Engineer: The target is a bacterial IS200-like transposase: MRNTLNPLNIVWCSKYRHKVLDGPLADFLKELIETICNNYEYELLNIEIMPDYVHLFISVPPYIAPTDIVKTIKSITAIELFKNYSDLKINKFWGSDLWSKGYYIGTAGTVTADTIQRYMDEQKNNL

The starting nanobody, numbered sequentially rather than by an antibody scheme, is: QVQLVESGGGLVQAGGSLRLSCAASGRGFRVYDMGWFRQAPGKERESVAAINGVGSNTHYADSVKGRFTISRDNSKNTVYLQMNSLKPEDTAVYYCAAKLIGNDDSADEYDYWGQGTQVTVSS

This is the structural model for those sequences.
């Protein structure tokens, strides 16, 4: 079946919850995610980039596992952000990863700020 | 999807200069790494220069270091190759190429290609 079954809300945050996703970097990240979604045939319905997290609302082909979508986007964005903003890795992340491990995936329509905040609070991995 | 069109090629005397341009159309130009390649008749296509999406990193083939400069203007969706001190061995068809992912400058990493522009350097 080629129909999109249900849209997905995907949320993930920067490692250490660093508030680095702003200005030109956020604009680049938004355009990068739009390009990834277009190339992989994910239908990007909405994107919100906050200083320490990304929220995607996407519709995807039913033959693709949701976790693979998240891994693909997080992996490519981490590589491309550090490549294009090379001081970010050293100066803000001390050579560590850009993204915190884990993510939220839900099928509800609009995800509320309270839901995002609860996910972020549950990321007890130093934030 | 990005489409690429090169311009600025032509005939020039050795020691002269040319500036190649590559106009990109489509979305997401600034997230692509861009490269210039060249191919002389009977030879394999070779990397000449590369630049990352935001323009902060550049790479050059040893044969052109110090003579060629790659740059980009993301507000105009354009990448440039300034070629100075041209030599007859620089004669080739020059191609603009784009990649989203990949860490080396080999042609195999590039997904989108222009049609090429001829550069001919006479002695």
């Amino acid at each position: 079946m080629r129909n999109t079954l249900n849209p997905l809300n995907i949320v993930w945050c920067s490692k250490y919850r660093h508030k680095v996703l702003d200005g030109p970097l956020a604009d680049f990240l938004k355009e990068l995610i739009e390009t990834i979604c277009n190339n992989y045939e994910y239908e990007l319905l909405n994107i919100e980039i906050m200083p320490d997290y990304v929220h995607l609302f996407i519709s995807v082909p039913p033959y693709i596992a949701p976790t693979d979508i998240v891994k693909t986007i997080k992996s490519i964005t981490a590589i491309e952000l550090f490549k294009n903003y090379s001081d970010l890795k050293i100066n803000k992340f001390w050579g560590s990863d850009l993204w915190s491990k884990g993510y939220y995936i839900g099928t509800a329509g609009t995800v509320t700020a309270d839901t995002i905040q609860r996910y972020m609070d549950e990321q007890k991995n130093n934030l | 999807q990005v489409q690429l069109v090169e311009s600025g090629g032509g005939l020039v005397q050795a020691g002269g200069s040319l500036r190649l341009s590559c106009a990109a159309s489509g979305r997401g130009f600034r997230v692509y790494d861009m490269g210039w390649f060249r191919q002389a008749p009977g030879k394999e296509r070779e990397s000449v220069a590369a630049i990352n999406g935001v323009g902060s990193n550049t790479h050059y083939a040893d044969s052109v270091k110090g003579r060629f400069t790659i740059s980009r203007d993301n507000s105009k969706n354009t990448v440039y190759l300034q070629m100075n001190s041209l030599k007859p061995e620089d004669t080739a068809v020059y191609y603009c190429a784009a990649k989203l992912i990949g860490n080396d400058d080999s042609a195999d990493e590039y997904d989108y290609w222009g049609q090429g522009t001829q550069v001919t350097v006479s002695s």

How does it sit?

Analyst: Its three CDR loops meet a mostly helical surface. In CDR1, Arg30 forms a salt bridge with target Glu31, and Val31 rests against target Phe28, Glu31, Leu32 and Thr35. CDR2 hydrogen-bonds to target Lys83 and Asn84, while CDR3 reaches target Thr35, Ile76 and Lys83. All structures and binding changes here are computed, not measured.

Engineer: What do Val31Trp in CDR1 and Ser56Tyr in CDR2 do?

Analyst: They are predicted to destabilize the complex strongly, leaving no reliable binding mode. Tryptophan may be too bulky for valine's place beside target Phe28 and Leu32, though tyrosine also enlarges a serine that only grazes target Lys83 and Asn84.

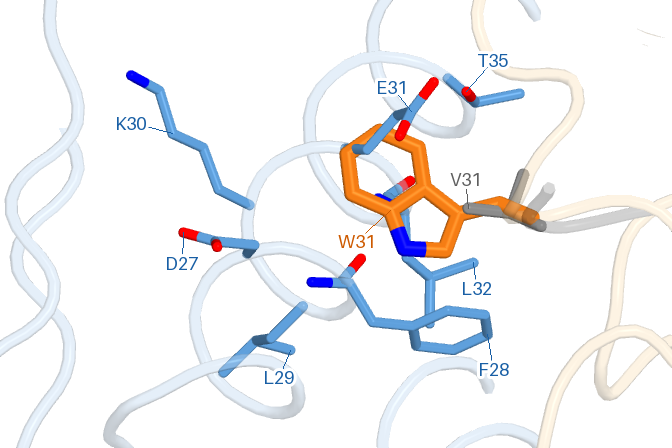
Val31Trp overlaid on the earlier pose near target Phe28 and Leu32, with old side chains gray, new orange and target residues blue. Dashes in these pictures mark polar contacts in a single prediction; the description keeps to bonds found in a majority of the models.

Engineer: And Arg30Leu with Tyr32Glu, both in CDR1?

Analyst: A large destabilization is predicted, with no dependable placement. Leucine cannot reproduce arginine's salt bridge to target Glu31 or its hydrogen bond to the Asp27 backbone. Glutamate puts a charge where tyrosine lies against target Thr35.

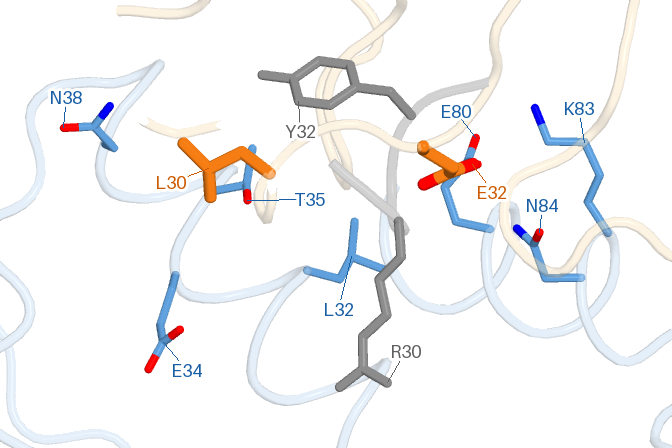
Arg30Leu and Tyr32Glu overlaid on the earlier pose near target Thr35.

Engineer: What about Gly53Arg in CDR2 and Gly102Thr in CDR3?

Analyst: This pair is predicted to destabilize the complex severely, and its position becomes uncertain. The original glycines hydrogen-bond through their backbones to target Asn84 and Lys83 respectively. Side chains may obstruct such close approaches.

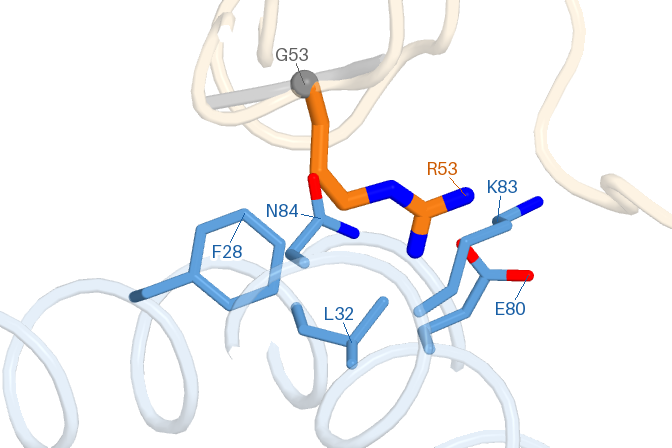
Gly53Arg overlaid on the earlier pose near target Lys83 and Asn84.

Engineer: How do Ile101Leu and Gly102Leu fare in CDR3?

Analyst: They are predicted to destabilize the complex. Residue 101 leaves target Ile76 and merely brushes Tyr40 and Glu80. Residue 102 trades its backbone bond to target Lys83 for packing against Ile79, apparently too little compensation.

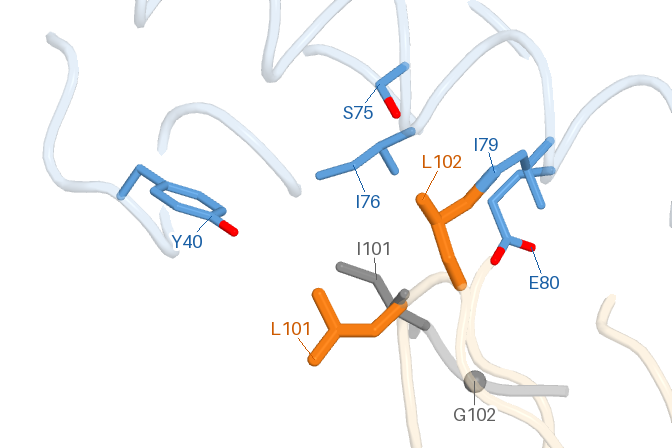
Ile101Leu and Gly102Leu near target Ile76, Ile79 and Glu80.

Engineer: And Asn52Thr with Asn57Ser in CDR2?

Analyst: The prediction is a sharp destabilization, without a trustworthy pose. Binder Asn52 hydrogen-bonds to target Asn84 and the Lys83 backbone, which the shorter threonine may not reach. Binder Asn57 has no persistent contact, so position 52 is the likelier cause.

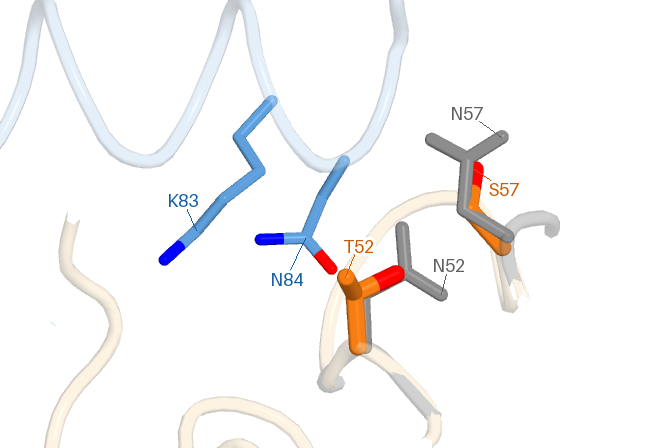
Asn52Thr and Asn57Ser overlaid on the earlier pose near target Lys83 and Asn84.

Engineer: What follows from Gly28Ala in CDR1 and Asn52His?

Analyst: They are predicted to destabilize the complex greatly, and no clear pose emerges. Histidine can hydrogen-bond, but its ring may not match the amide's geometry at target Lys83 and Asn84. Alanine might also disturb glycine's backbone bond to target Glu31.

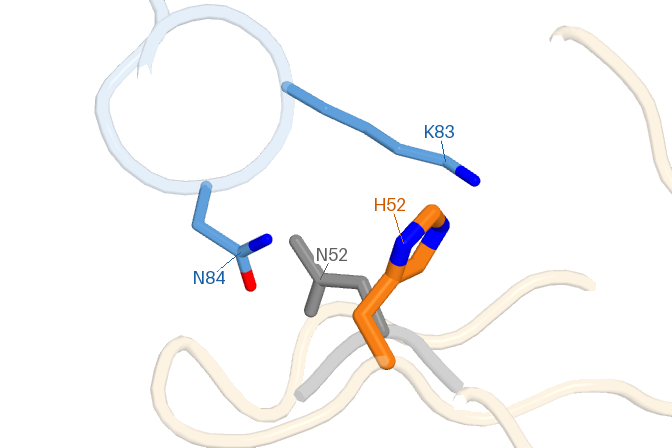
Asn52His near target Lys83 and Asn84.

Engineer: And Phe29Leu with Arg30Pro in CDR1?

Analyst: Heavy destabilization is predicted, with the placement unresolved. Binder Phe29 hardly meets target Glu31, though it may support the loop. Proline removes arginine's charge and hydrogen bonding while constraining the backbone.

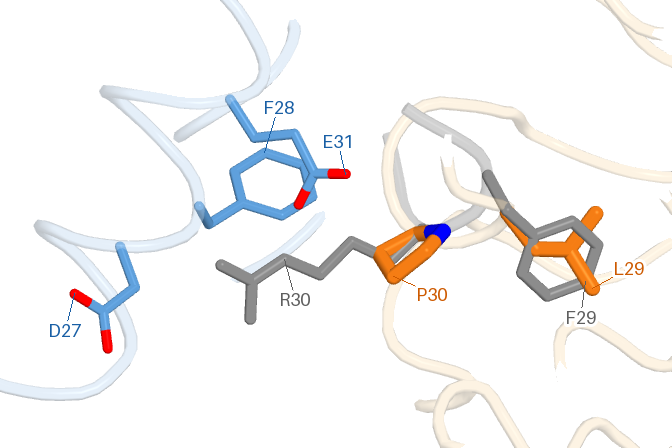
Phe29Leu and Arg30Pro overlaid on the earlier pose near target Asp27 and Glu31.

Engineer: What about Val31Met with Asp104Gly in CDR3?

Analyst: These are predicted to stabilize the complex, and this design becomes the current lead. Flexible, nonpolar methionine keeps valine's four target partners. The aspartate has no steady contact, while glycine skims target Tyr40 and Ile76.

The pose shifts: binder Ile101 leaves target Ile76 for Leu32 and Glu80 and gains a backbone bond to Asn39. Binder Arg30 stops packing against target Asp27, and binder Tyr32 leaves target Thr35. Either substitution could drive this rearrangement.

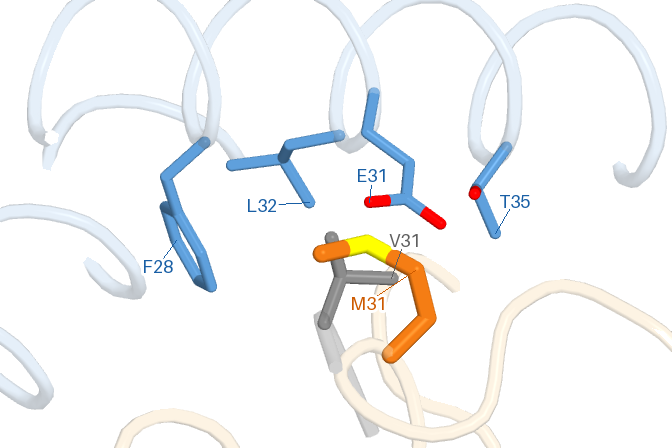
Val31Met among target Phe28, Glu31, Leu32 and Thr35.

Engineer: On that lead, what do Arg30Tyr and Gly104Asn do?

Analyst: They are predicted to destabilize the complex. Tyrosine only grazes target Phe28 and Glu31, giving up the salt bridge and the bond to Asp27. Asparagine gains a backbone bond to target Tyr40 and packs against Ile76, but binder Asn103 loses its bonds to target Asn39 and Tyr40.

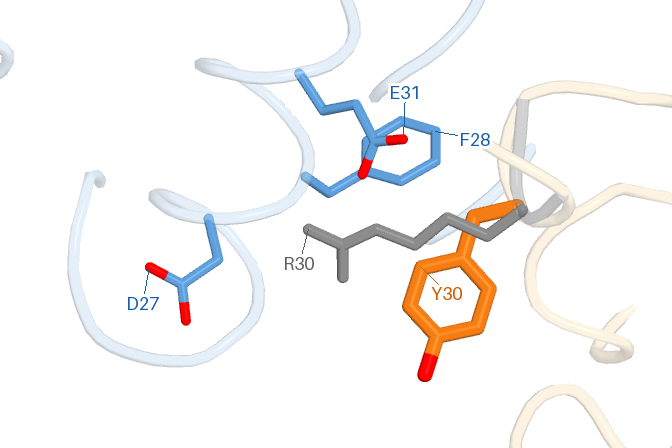
Arg30Tyr near target Asp27, Phe28 and Glu31.

Engineer: And Met31Asn with Gly102Gln?

Analyst: The complex is predicted to be far less stable, with no convincing pose. Polar asparagine probably suits target Phe28 and Leu32 poorly. Glutamine may crowd the glycine's backbone bond, which in the current lead goes to target Asn39.

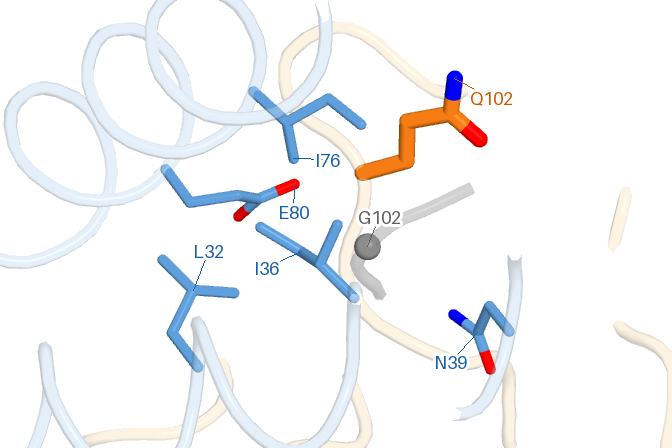
Gly102Gln overlaid on the earlier pose near target Asn39 and Ile76.

Engineer: What about Met31Arg with Val54Arg in CDR2?

Analyst: Together they are predicted to destabilize the complex markedly, leaving its arrangement uncertain. Both original residues lie against target Phe28, and the valine also meets target Asn84 and Tyr85. Charges are probably costly in these largely nonpolar contacts.

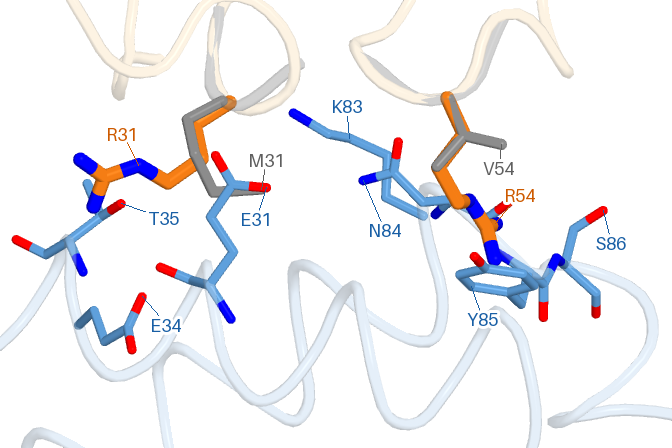
Met31Arg and Val54Arg overlaid on the earlier pose near target Glu31 and Tyr85.

Engineer: How do Ser56Tyr and Asn103Trp in CDR3 compare?

Analyst: They are predicted to destabilize the complex strongly. Tyrosine loses the bond serine now makes to the target's Asn84 backbone. Tryptophan covers target Thr35, Ile36, Asn39 and Tyr40, but sacrifices asparagine's hydrogen bonds. Binder Ile101 and Gly102 also lose their bonds to target Asn39, reaching Phe28 and Glu80 respectively. The added packing seems not to repay those losses.

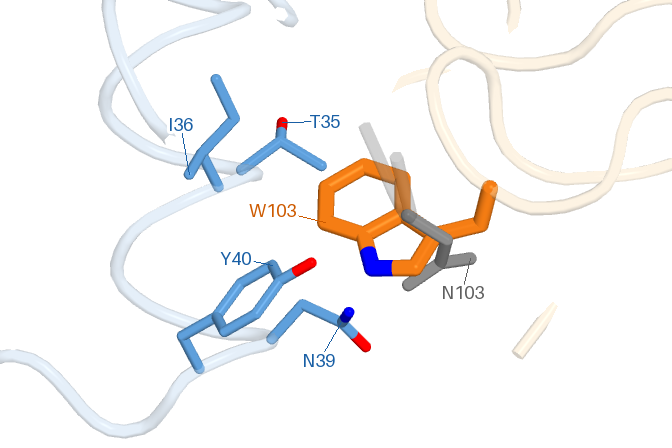
Asn103Trp beside target Thr35, Ile36, Asn39 and Tyr40.

Engineer: And Arg30His with Ile101Gln?

Analyst: Severe destabilization is predicted, and the pose is unreliable. Histidine is shorter than arginine and mostly neutral, a poor substitute opposite target Glu31. Glutamine makes isoleucine's contact with target Leu32 polar, which may also hurt.

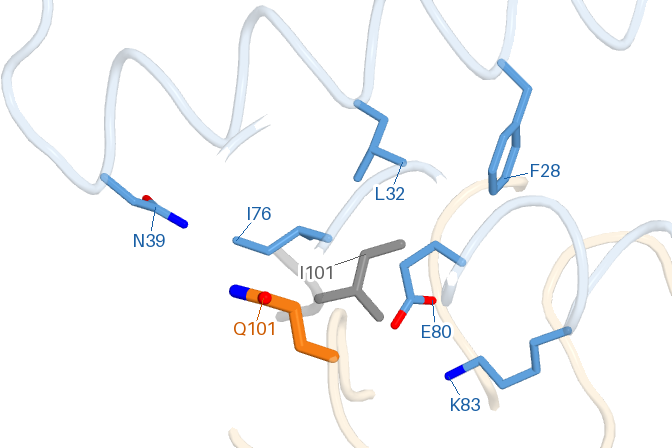
Ile101Gln near target Leu32, Asn39 and Glu80.

Engineer: What do Gly28Asn and Gly104Leu do?

Analyst: They are predicted to stabilize the complex, making this design the current lead. Residue 28 goes from skimming target Glu31 to hydrogen-bonding and packing with it. Leucine lies against target Ile76, a good nonpolar match, and its backbone bonds to Tyr40. Binder Asn103 loses its bonds to target Asn39 and Tyr40. Gly104Asn shows the same exchange, so those contacts alone do not explain the gain.

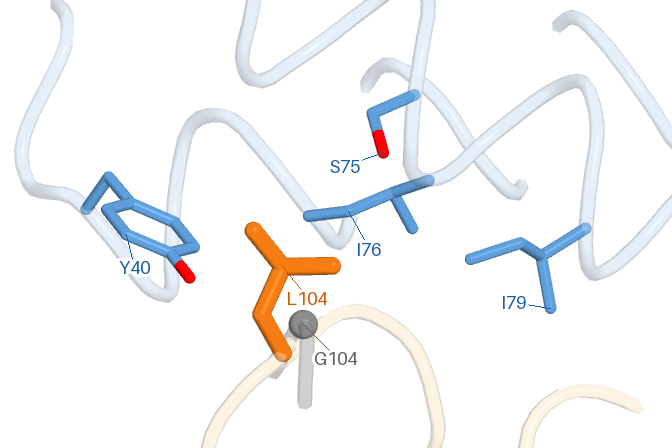
Gly104Leu near target Tyr40 and Ile76.

Engineer: From there, what about Arg30Thr and Asn57Arg?

Analyst: The pair is predicted to destabilize the complex greatly. Residue 30 abandons target Asp27, Phe28 and Glu31 for Ile79 and Glu80, suggesting a displaced binder. Residue 57 loses its faint contact with target Lys83. Binder Asn28, Asp33 and Gly53 lose their links to target Glu31, Lys83 and Asn84 respectively.

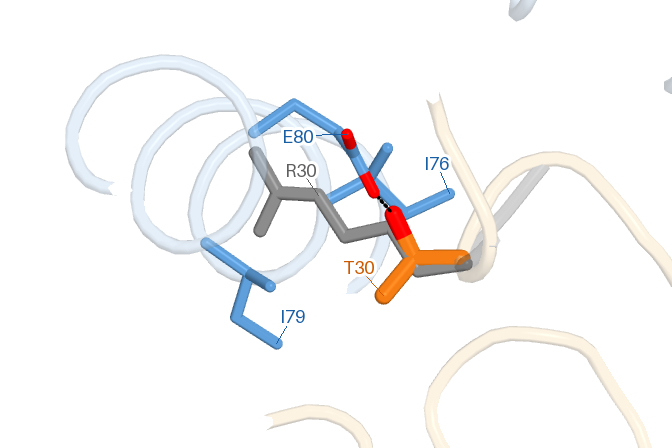
Arg30Thr near target Ile79 and Glu80, with the old binder overlaid on the new pose.

Engineer: And Gly53His with Val54Met?

Analyst: A large destabilization is predicted, with no settled placement. Both original residues bond to target Asn84 through their backbones. An added ring and a longer side chain may overfill this turn beside target Phe28 and Tyr85.

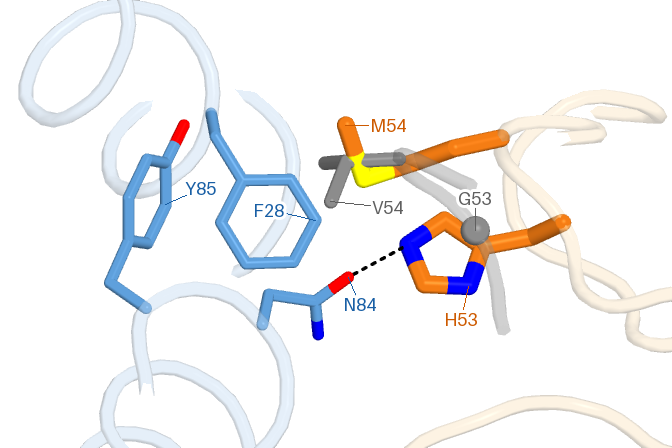
Gly53His and Val54Met near target Phe28, Asn84 and Tyr85.

Engineer: What about Asn52Pro with Val54Ile?

Analyst: They are predicted to destabilize the complex sharply, leaving the pose in doubt. Proline cannot supply asparagine's side-chain bonds to target Lys83 and Asn84. Isoleucine is a modest change beside target Phe28, but its own effect cannot be separated.

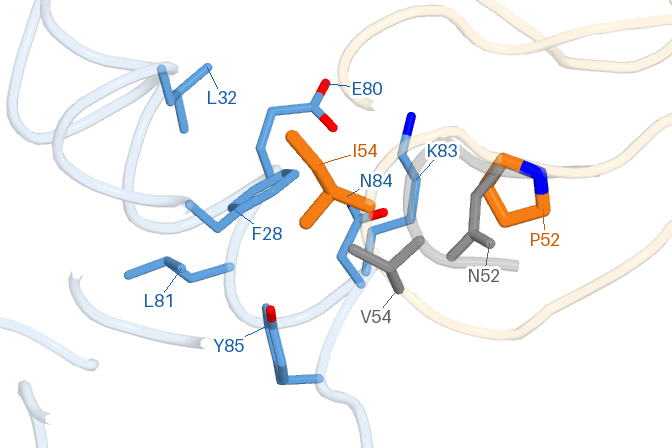
Asn52Pro and Val54Ile overlaid on the earlier pose near target Phe28 and Asn84.

Engineer: And Gly102Leu with Leu104Asp?

Analyst: This design is predicted to destabilize the complex heavily. Leucine at 102 packs against target Thr35, Ile36, Asn39 and Ile76, but both it and binder Ile101 lose backbone bonds to Asn39. Aspartate gives up target Tyr40 and Ile76, and binder Leu100 leaves target Thr35. Even relieving the like-charge pairing of binder Asp33 and target Glu80 does not compensate.

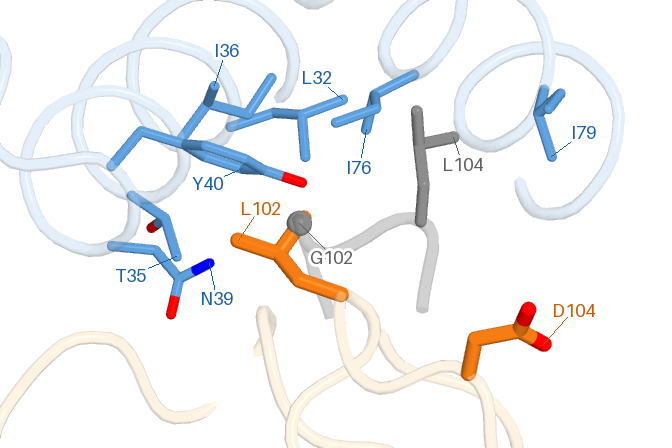
Gly102Leu and Leu104Asp near target Asn39, Tyr40 and Ile76.

Engineer: Which design is best overall?

Analyst: The one carrying Gly28Asn, Val31Met and Asp104Leu relative to the start. It is predicted to stabilize the complex greatly, with a confidently modelled interface: QVQLVESGGGLVQAGGSLRLSCAASGRNFRMYDMGWFRQAPGKERESVAAINGVGSNTHYADSVKGRFTISRDNSKNTVYLQMNSLKPEDTAVYYCAAKLIGNLDSADEYDYWGQGTQVTVSS

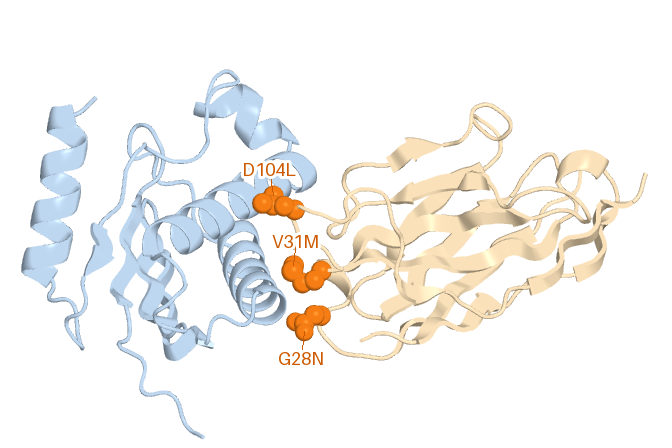
The final complex, target pale blue and binder pale orange, with changed side chains as orange spheres.

Engineer: What does this target want from a binder?

Analyst: The predictions favor arginine at binder position 30 and a hydrogen-bonding asparagine at 28, both facing target Glu31, with Asp33 opposite target Lys83. They favor moderately sized nonpolar side chains: Met31, Val54 and Ile101 around target Phe28 and Leu32, and Leu104 against target Ile76. Binder Asn52, Gly53 and Ser56 supply hydrogen bonds around target Asn84, while the backbones of binder Ile101 and Gly102 engage target Asn39.

They disfavor replacing binder Arg30 or Asn52, adding side chains at 53 or 102, putting charged or polar groups into the nonpolar contacts, and trading hydrogen bonds for bulk. Because the substitutions come in pairs, each single-position preference remains an inference.